# A helical minibinder on the β-sheet of a cupin domain

A tyrosine, with its broad ring and polar tip, marks the site examined here on a cupin domain protein from Gimesia. The site is formed mostly by β-strands, with loops at its edge.

Target sequence: MDKEPQPLSDASHLYEVERTQFHAQRPGFRIIELQISPTQSVPWHYHNHIQDTFYVIEGALKIYVQDPEEEITLAAGETFSVRPRRPHLVTNAGTTSTTFLVLQGIGEYDFVPLNEHGQ

Starting binder sequence: QEEEEEEIEEEMEESKEEVKEMMKIAMKIMKKRKKNKFNVKSMRKLFKQLREQFVIKAEEEEEINEEIEEMIEEALEELMEMEEAFLEMLQ

Modelled complex:
């Protein structure tokens, strides 16, 4: 059995959200819109090649990152970027649904899942 | 060594074009929201975040900044035109 998780080209089966919409899906980048409830999250992961850029449309996000460890809270209209290979966990910071964009690029999308400790 | 520099410049130019396209799409998304979520300051901040992944020469940085500002102004003008057309339709 593999000791490490393999990079995935599609991670939609790894977590639940209220709504997903792709606005762009091209060789060099993707733009995806997600809506998550207060209890839903995008679990700990990283990407090998692309930067994630989050932009909050409605609600609030709380993003946990490592290397170094930080906690970032974003309100509507705010943004934050995660460089390639930086582990991150995306959660809802509020008590209502949060809607946000993830602008993913420039490069080939993959998704490397991590355990509950970001390892 | 000259060949490596040419390849880097080509990749950087392609990346700049992709960032401009991402900004164009993001602005379109925000203009189409029912409550109109388009905000100039927010779009500028988004561009700054998307640009963060590149090391850009000073003169090239100024050029892309100007292009992005023009795109933001065009998007705002289009929004104003759409609102005007909608109001005329209600009459």
């Amino acid at each position: 059995m593999d000791k490490e998780p393999q990079p995935l080209s599609d991670a939609s089966h790894l977590y639940e959200v209220e709504r997903t919409q792709f606005h762009a899906q091209r060789p060099g980048f993707r733009i995806i819109e997600l809506q998550i409830s207060p209890t839903q999250s995008v679990p700990w992961h990283y990407h090998n090649h692309i930067q994630d850029t989050f932009y909050v449309i409605e609600g609030a996000l709380k993003i946990y990152v490592q290397d170094p460890e930080e906690e970032i809270t974003l309100a509507a209209g705010e943004t934050f970027s995660v460089r390639p290979r930086r582990p991150h966990l995306v959660t809802n910071a509020g008590t209502t649904s949060t809607t946000f964009l993830v602008l993913q690029g420039i490069g080939e999308y993959d998704f490397v899942p991590l355990n509950e400790h970001g390892q | 060594q000259e060949e490596e520099e040419e390849e880097i410049e080509e990749e950087m130019e392609e990346s700049k074009e992709e960032v401009k396209e991402m900004m164009k799409i993001a602005m379109k998304i925000m203009k189409k929201r029912k409550k109109n979520k388009f905000n100039v300051k927010s779009m500028r901040k988004l561009f700054k975040q998307l640009r963060e992944q590149f090391v850009i020469k000073a003169e090239e940085e100024e050029e892309i900044n100007e292009e992005i500002e023009e795109m933001i102004e065009e998007a705002l003008e289009e929004l104003m035109e759409m609102e005007e057309a909608f109001l005329e339709m209600l009459q």

The 91-residue minibinder laid its first two helices across this sheet, the second covering the target's Tyr55. All structures and outcomes below were computed, and none was confirmed by experiment. Each step was compared with the parent, the best design up to that point, and its changes were discarded unless stated otherwise.

## 1. A26I

A26I produced a large predicted loss. Ala26, in binder helix 1, had only grazed the target's Leu103. Isoleucine packed against target Ile31, but the pose shifted, and binder Glu18, Glu21 and Met22 each lost a contact. The branched side chain was probably too bulky for the space.

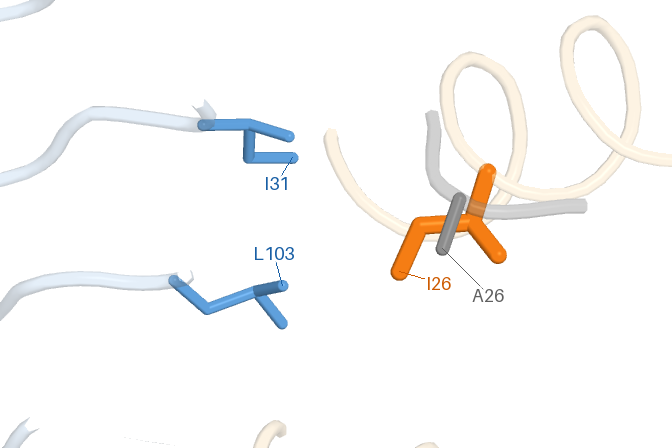
A26I near target Ile31 and Leu103, with the old side chain in gray, the new in orange and target residues in blue. Throughout, dashed lines are the polar contacts of just the one model drawn; the discussion ignores those that don't recur across predictions.

## 2. R33L

A predicted loss followed R33L. The binder's Arg33, in helix 1, had formed a salt bridge with the target's Glu33 and rested on its Ile57. Leucine kept only the nonpolar contact. Losing the bridge apparently outweighed any relief from the like charge of nearby target Arg19.

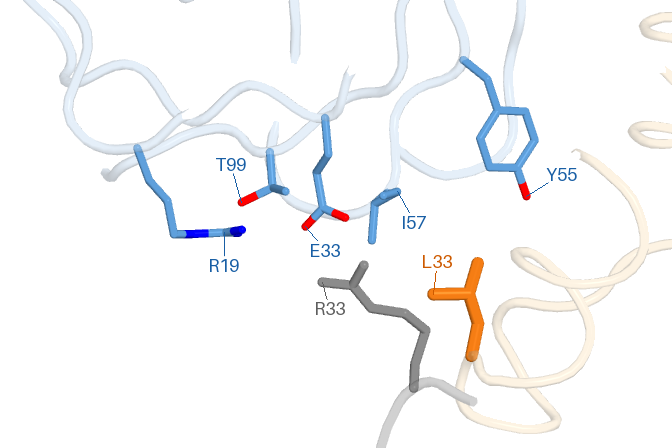
R33L beside target Arg19, Glu33 and Ile57.

## 3. Q49N+A75T

Q49N+A75T left the prediction about level. Gln49, in binder helix 2, had lain against target Thr79, Phe80 and Ser81 and hydrogen-bonded to the last. The shorter asparagine retained only a backbone hydrogen bond to target Gln51, at surprisingly little apparent cost. Position 75, in helix 3, had no lasting target contact in either form.

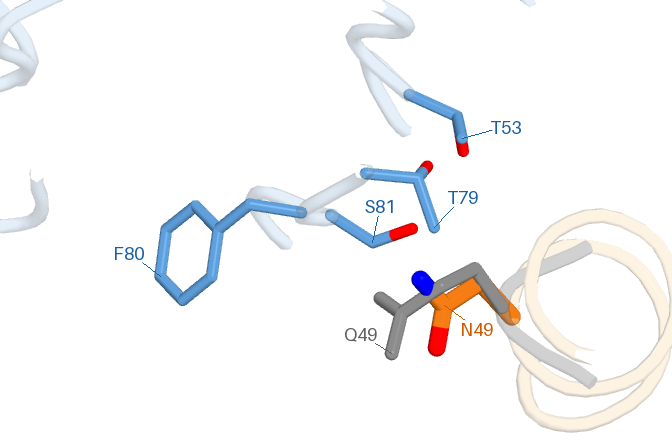
Q49N with target Thr79, Phe80 and Ser81.

## 4. I29L

With I29L came a predicted loss. Both isomers packed from helix 1 against the target's His23 and Leu101, so the contacts did not explain it. Isoleucine's shape may simply have fitted more closely.

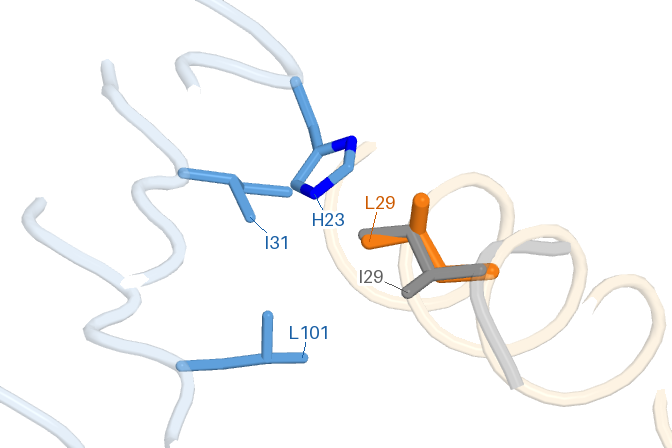
I29L against target His23 and Leu101.

## 5. K45A+E52N

K45A+E52N brought a predicted gain and became the parent. Both changes removed a charge from binder helix 2. Alanine brushed target Thr79 as lysine had, while asparagine gave up glutamate's glancing contact with target Ser81. Shedding unpaired charges at the rim may have helped, but neither change could be credited separately.

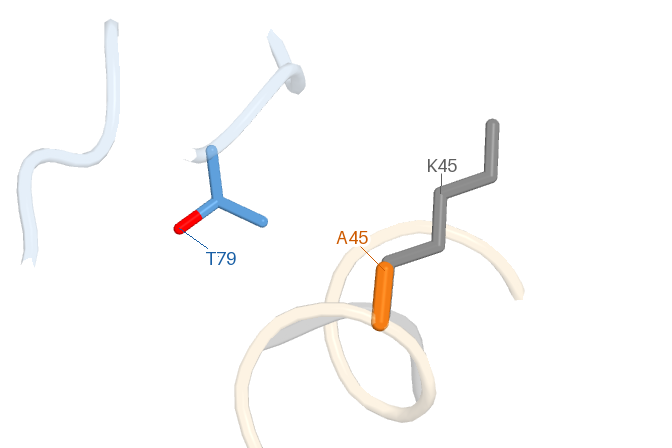
K45A next to target Thr79.

## 6. M43F+L50I

The prediction barely moved with M43F+L50I. In binder helix 2, phenylalanine lost methionine's contact with target Tyr55, while isoleucine took over leucine's packing on target Thr53 and Leu103. New polar contacts elsewhere, including a salt bridge from binder Glu18 to target Arg26, may have compensated.

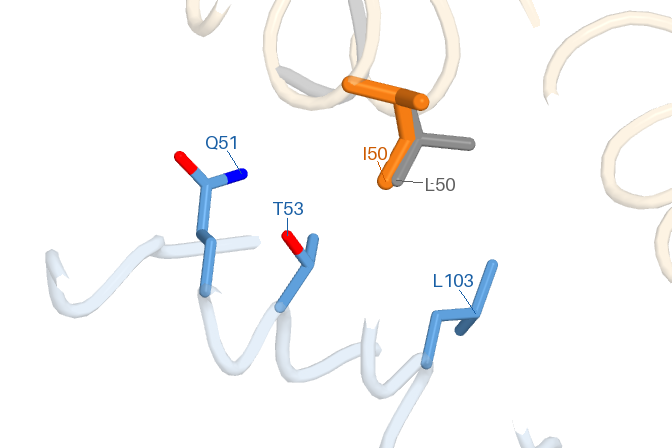
L50I near target Thr53 and Leu103.

## 7. I56V

I56V gave a predicted loss. Neither side chain at this helix 2 position held a steady target contact, but binder Leu46 came away from target Leu103. Any effect of the missing methyl group was presumably indirect.

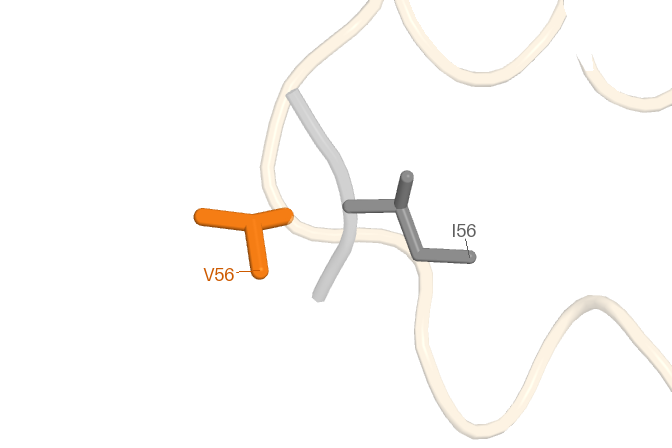
I56V, with the old binder overlaid on the new pose and no target residue close enough to draw.

## 8. E18T+M22I

The predicted loss from E18T+M22I was large. In helix 1, both replacements still touched the target's Phe29, but Thr18 no longer reached target Ile106, and Ile22 no longer reached target Leu103. Shorter, β-branched side chains seemed to cover this hydrophobic patch poorly, though their separate effects were unresolved.

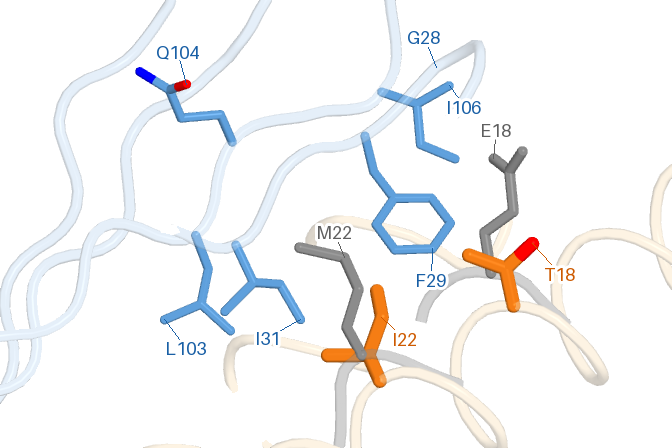
E18T+M22I among target Phe29, Ile31, Leu103 and Ile106.

## 9. E9I

E9I yielded a predicted gain and was carried into the new parent. This helix 1 position had no steady target contact before or after. Elsewhere, binder Glu18 paired with target Arg26, binder Asn52 hydrogen-bonded to target Gln51, and binder Gln53 packed on target Gly105, while some packing on the sheet disappeared. How the change caused this rearrangement was unclear.

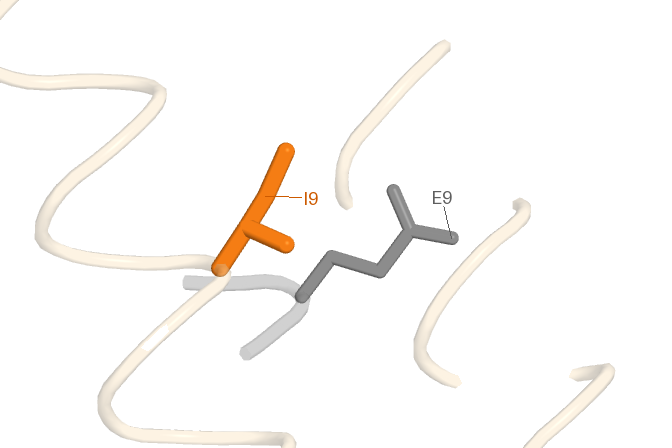
E9I, with no target residue near enough to be shown.

## 10. E18Q+Q53N

E18Q+Q53N led to a large predicted loss. Neutral Gln18 exchanged the salt bridge to target Arg26 for a hydrogen bond to the backbone of target Pro27. In helix 2, Asn53 still touched target Gln51 but lost glutamine's packing and backbone hydrogen bond at target Gly105. Either the missing charge or the shorter reach could have been responsible.

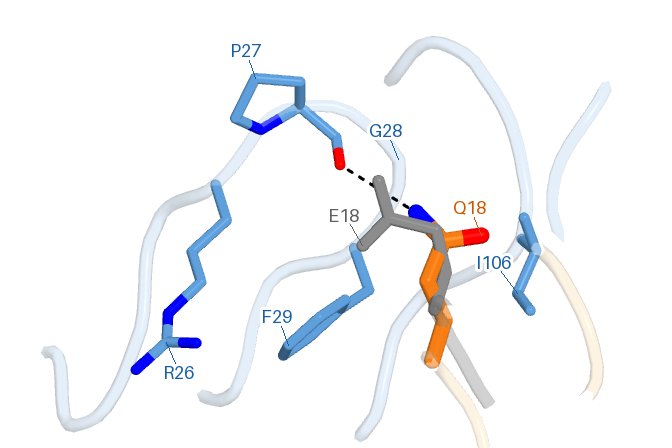
E18Q with target Arg26, Pro27, Phe29 and Ile106.

## 11. S42Q+K57E

Another pair, S42Q+K57E, caused a large predicted loss. Ser42, in binder helix 2, had hydrogen-bonded to the backbone of target Gly77, whereas the longer glutamine bonded to target Tyr55. Binder Glu57 lost lysine's faint contact with target Ile106. A small residue may suit the close approach to the glycine, but the charge reversal could also have contributed.

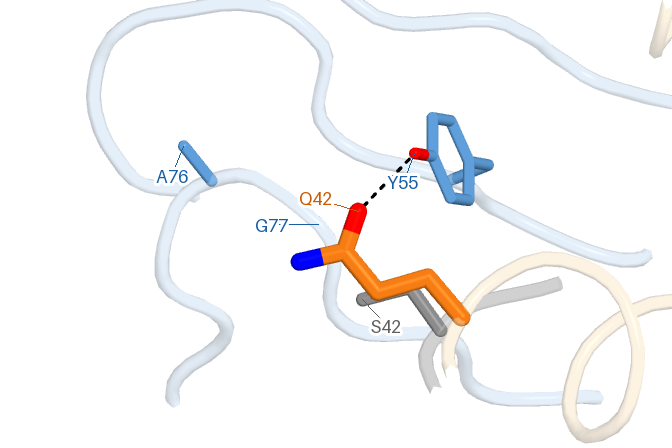
S42Q beside target Tyr55 and Gly77.

## 12. M30L+Q49H

M30L+Q49H registered a large predicted loss. Leu30, in helix 1, added target Ile57 and Leu101 to methionine's contact with target Tyr55. His49 kept the hydrogen bonds to target Gln51 and Ser81 but traded packing on target Thr53 for Phe80. Binder Leu46 left the tyrosine, and binder Glu18 and Asn52 lost their polar partners. The added local contacts may have come at the expense of the overall fit.

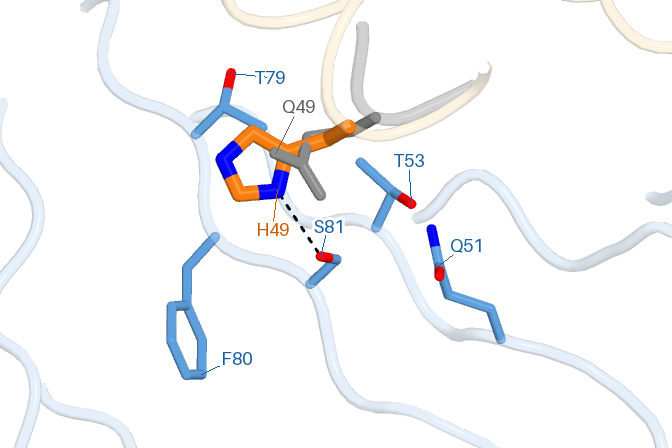
Q49H among target Gln51, Thr53, Phe80 and Ser81.

## 13. E88A

For E88A the result was a predicted loss. This helix 3 position made no steady target contact in either design, and the interface offered no explanation.

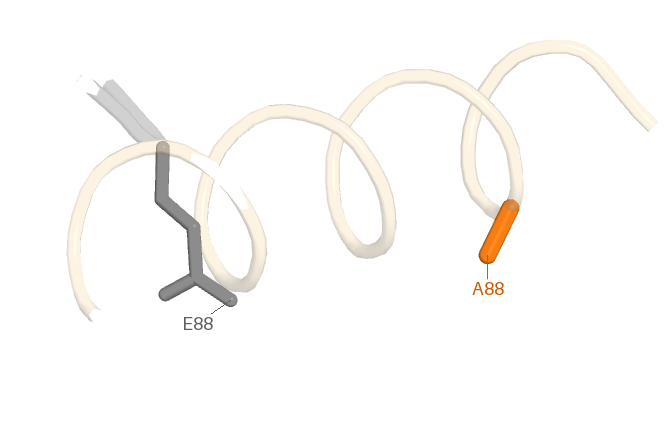
E88A, with the old binder superposed on the new pose and no target residue within drawing range.

## 14. M22I

Made alone, M22I incurred a large predicted loss. Methionine had spanned the target's Phe29, Ile31 and Leu103, whereas isoleucine reached only Phe29. This suggested that the patch needed a long, flexible side chain, and that this change could have accounted for much of the loss in step 8.

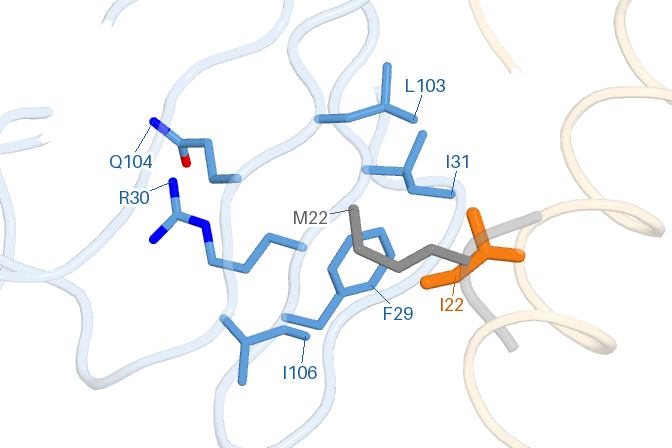
M22I facing target Phe29, Ile31 and Leu103.

## 15. E18Y+L46E

E18Y+L46E resulted in a large predicted loss, and the binder could not be placed reliably. Tyrosine removed the charge paired with target Arg26, while glutamate put a charge where binder Leu46 had covered target Tyr55. Burying a carboxylate is usually costly, but without a dependable structure that explanation remained tentative.

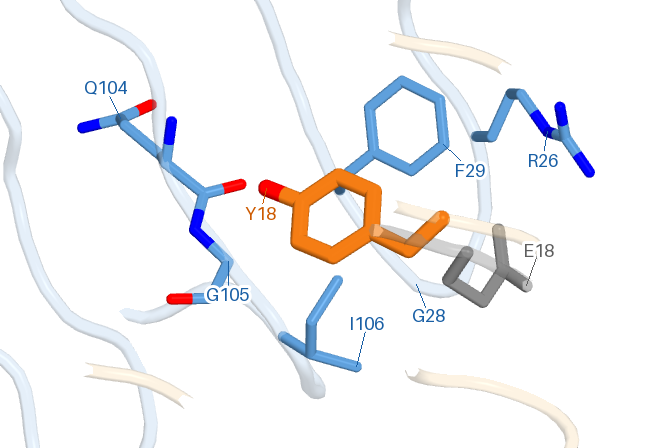
E18Y near target Arg26, Phe29 and Ile106, with the variant overlaid on the parent's pose.

## 16. R33K

R33K was essentially neutral in the prediction. Lysine preserved the salt bridge to the target's Glu33, though not the packing on its Ile57. Leucine had done the reverse in step 2, so the positive charge appeared to be what mattered.

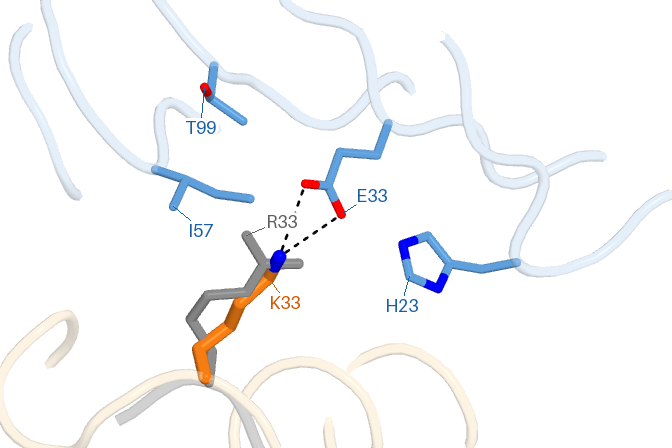
R33K beside target Glu33 and Ile57.

## 17. M22V

A large predicted loss accompanied M22V, which left the binding mode uncertain. Valine, smaller still than isoleucine, probably could not bridge target Phe29, Ile31 and Leu103 as methionine had.

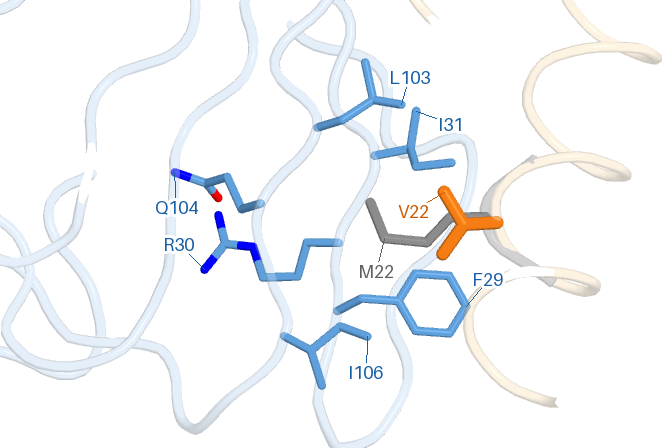
M22V with target Phe29, Ile31 and Leu103.

## 18. K57Q

K57Q made no appreciable predicted difference. Glutamine, in binder helix 2, turned lysine's slight contact with target Ile106 into packing and a hydrogen bond to its backbone. The bridge between binder Glu18 and target Arg26 disappeared, perhaps offsetting the benefit.

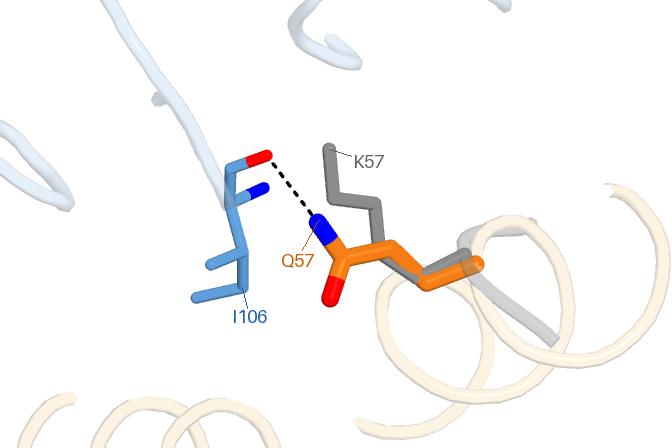
K57Q next to target Ile106.

## 19. L46I

L46I showed a predicted loss. Isoleucine still packed on target Tyr55, but the distant bridge from binder Glu18 to target Arg26 broke. Branching nearer the backbone may have altered how helix 2 sat on the ring.

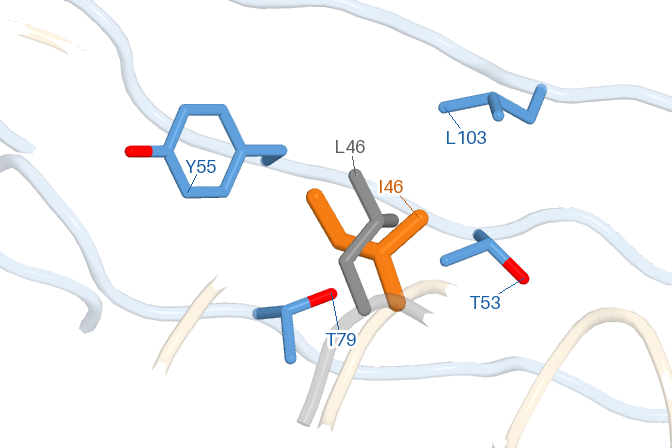
L46I near target Thr53, Tyr55 and Leu103.

## The resulting design

The best design was the parent from step 9, carrying E9I+K45A+E52N. It showed a large predicted gain over the start, and its interface was modelled with confidence.

Final binder sequence: QEEEEEEIIEEMEESKEEVKEMMKIAMKIMKKRKKNKFNVKSMRALFKQLRNQFVIKAEEEEEINEEIEEMIEEALEELMEMEEAFLEMLQ

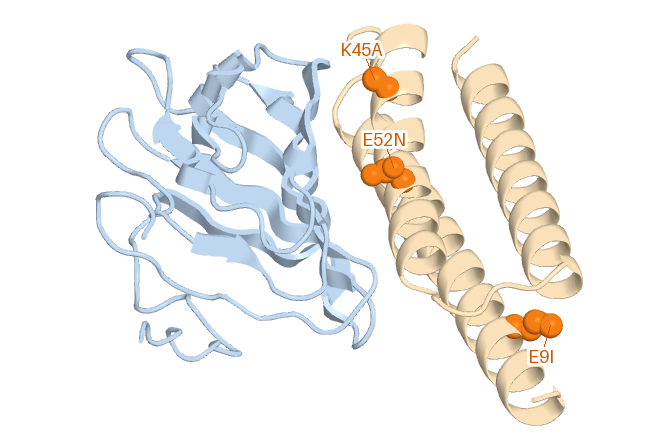
The whole final complex, with the target in pale blue, the binder in pale orange and the changed side chains as orange spheres.

## What the target wanted

The predictions favored a closely fitted nonpolar center. The clearest requirement was the long, unbranched binder Met22 across target Phe29, Ile31 and Leu103, with a small residue at binder position 26. Leucine was preferred at position 46, over target Tyr55, and isoleucine at position 29, against target His23 and Leu101.

Around this center, they favored a positive side chain at binder position 33, arginine or lysine, opposite target Glu33. Binder Glu18 near target Arg26, Ser42 at target Gly77 and Gln53 at target Gly105 also seemed worth keeping, although they were changed only in pairs. Neutral residues at binder positions 45 and 52 were favored together, and Ile9, Ile56 and Glu88 were preferred for reasons the contacts left unclear.

The changes to avoid were β-branched residues at binder positions 22, 26 and 46, loss of the charge at 33 and, less certainly, a charge at 46. Extra contacts alone did not assure a predicted gain.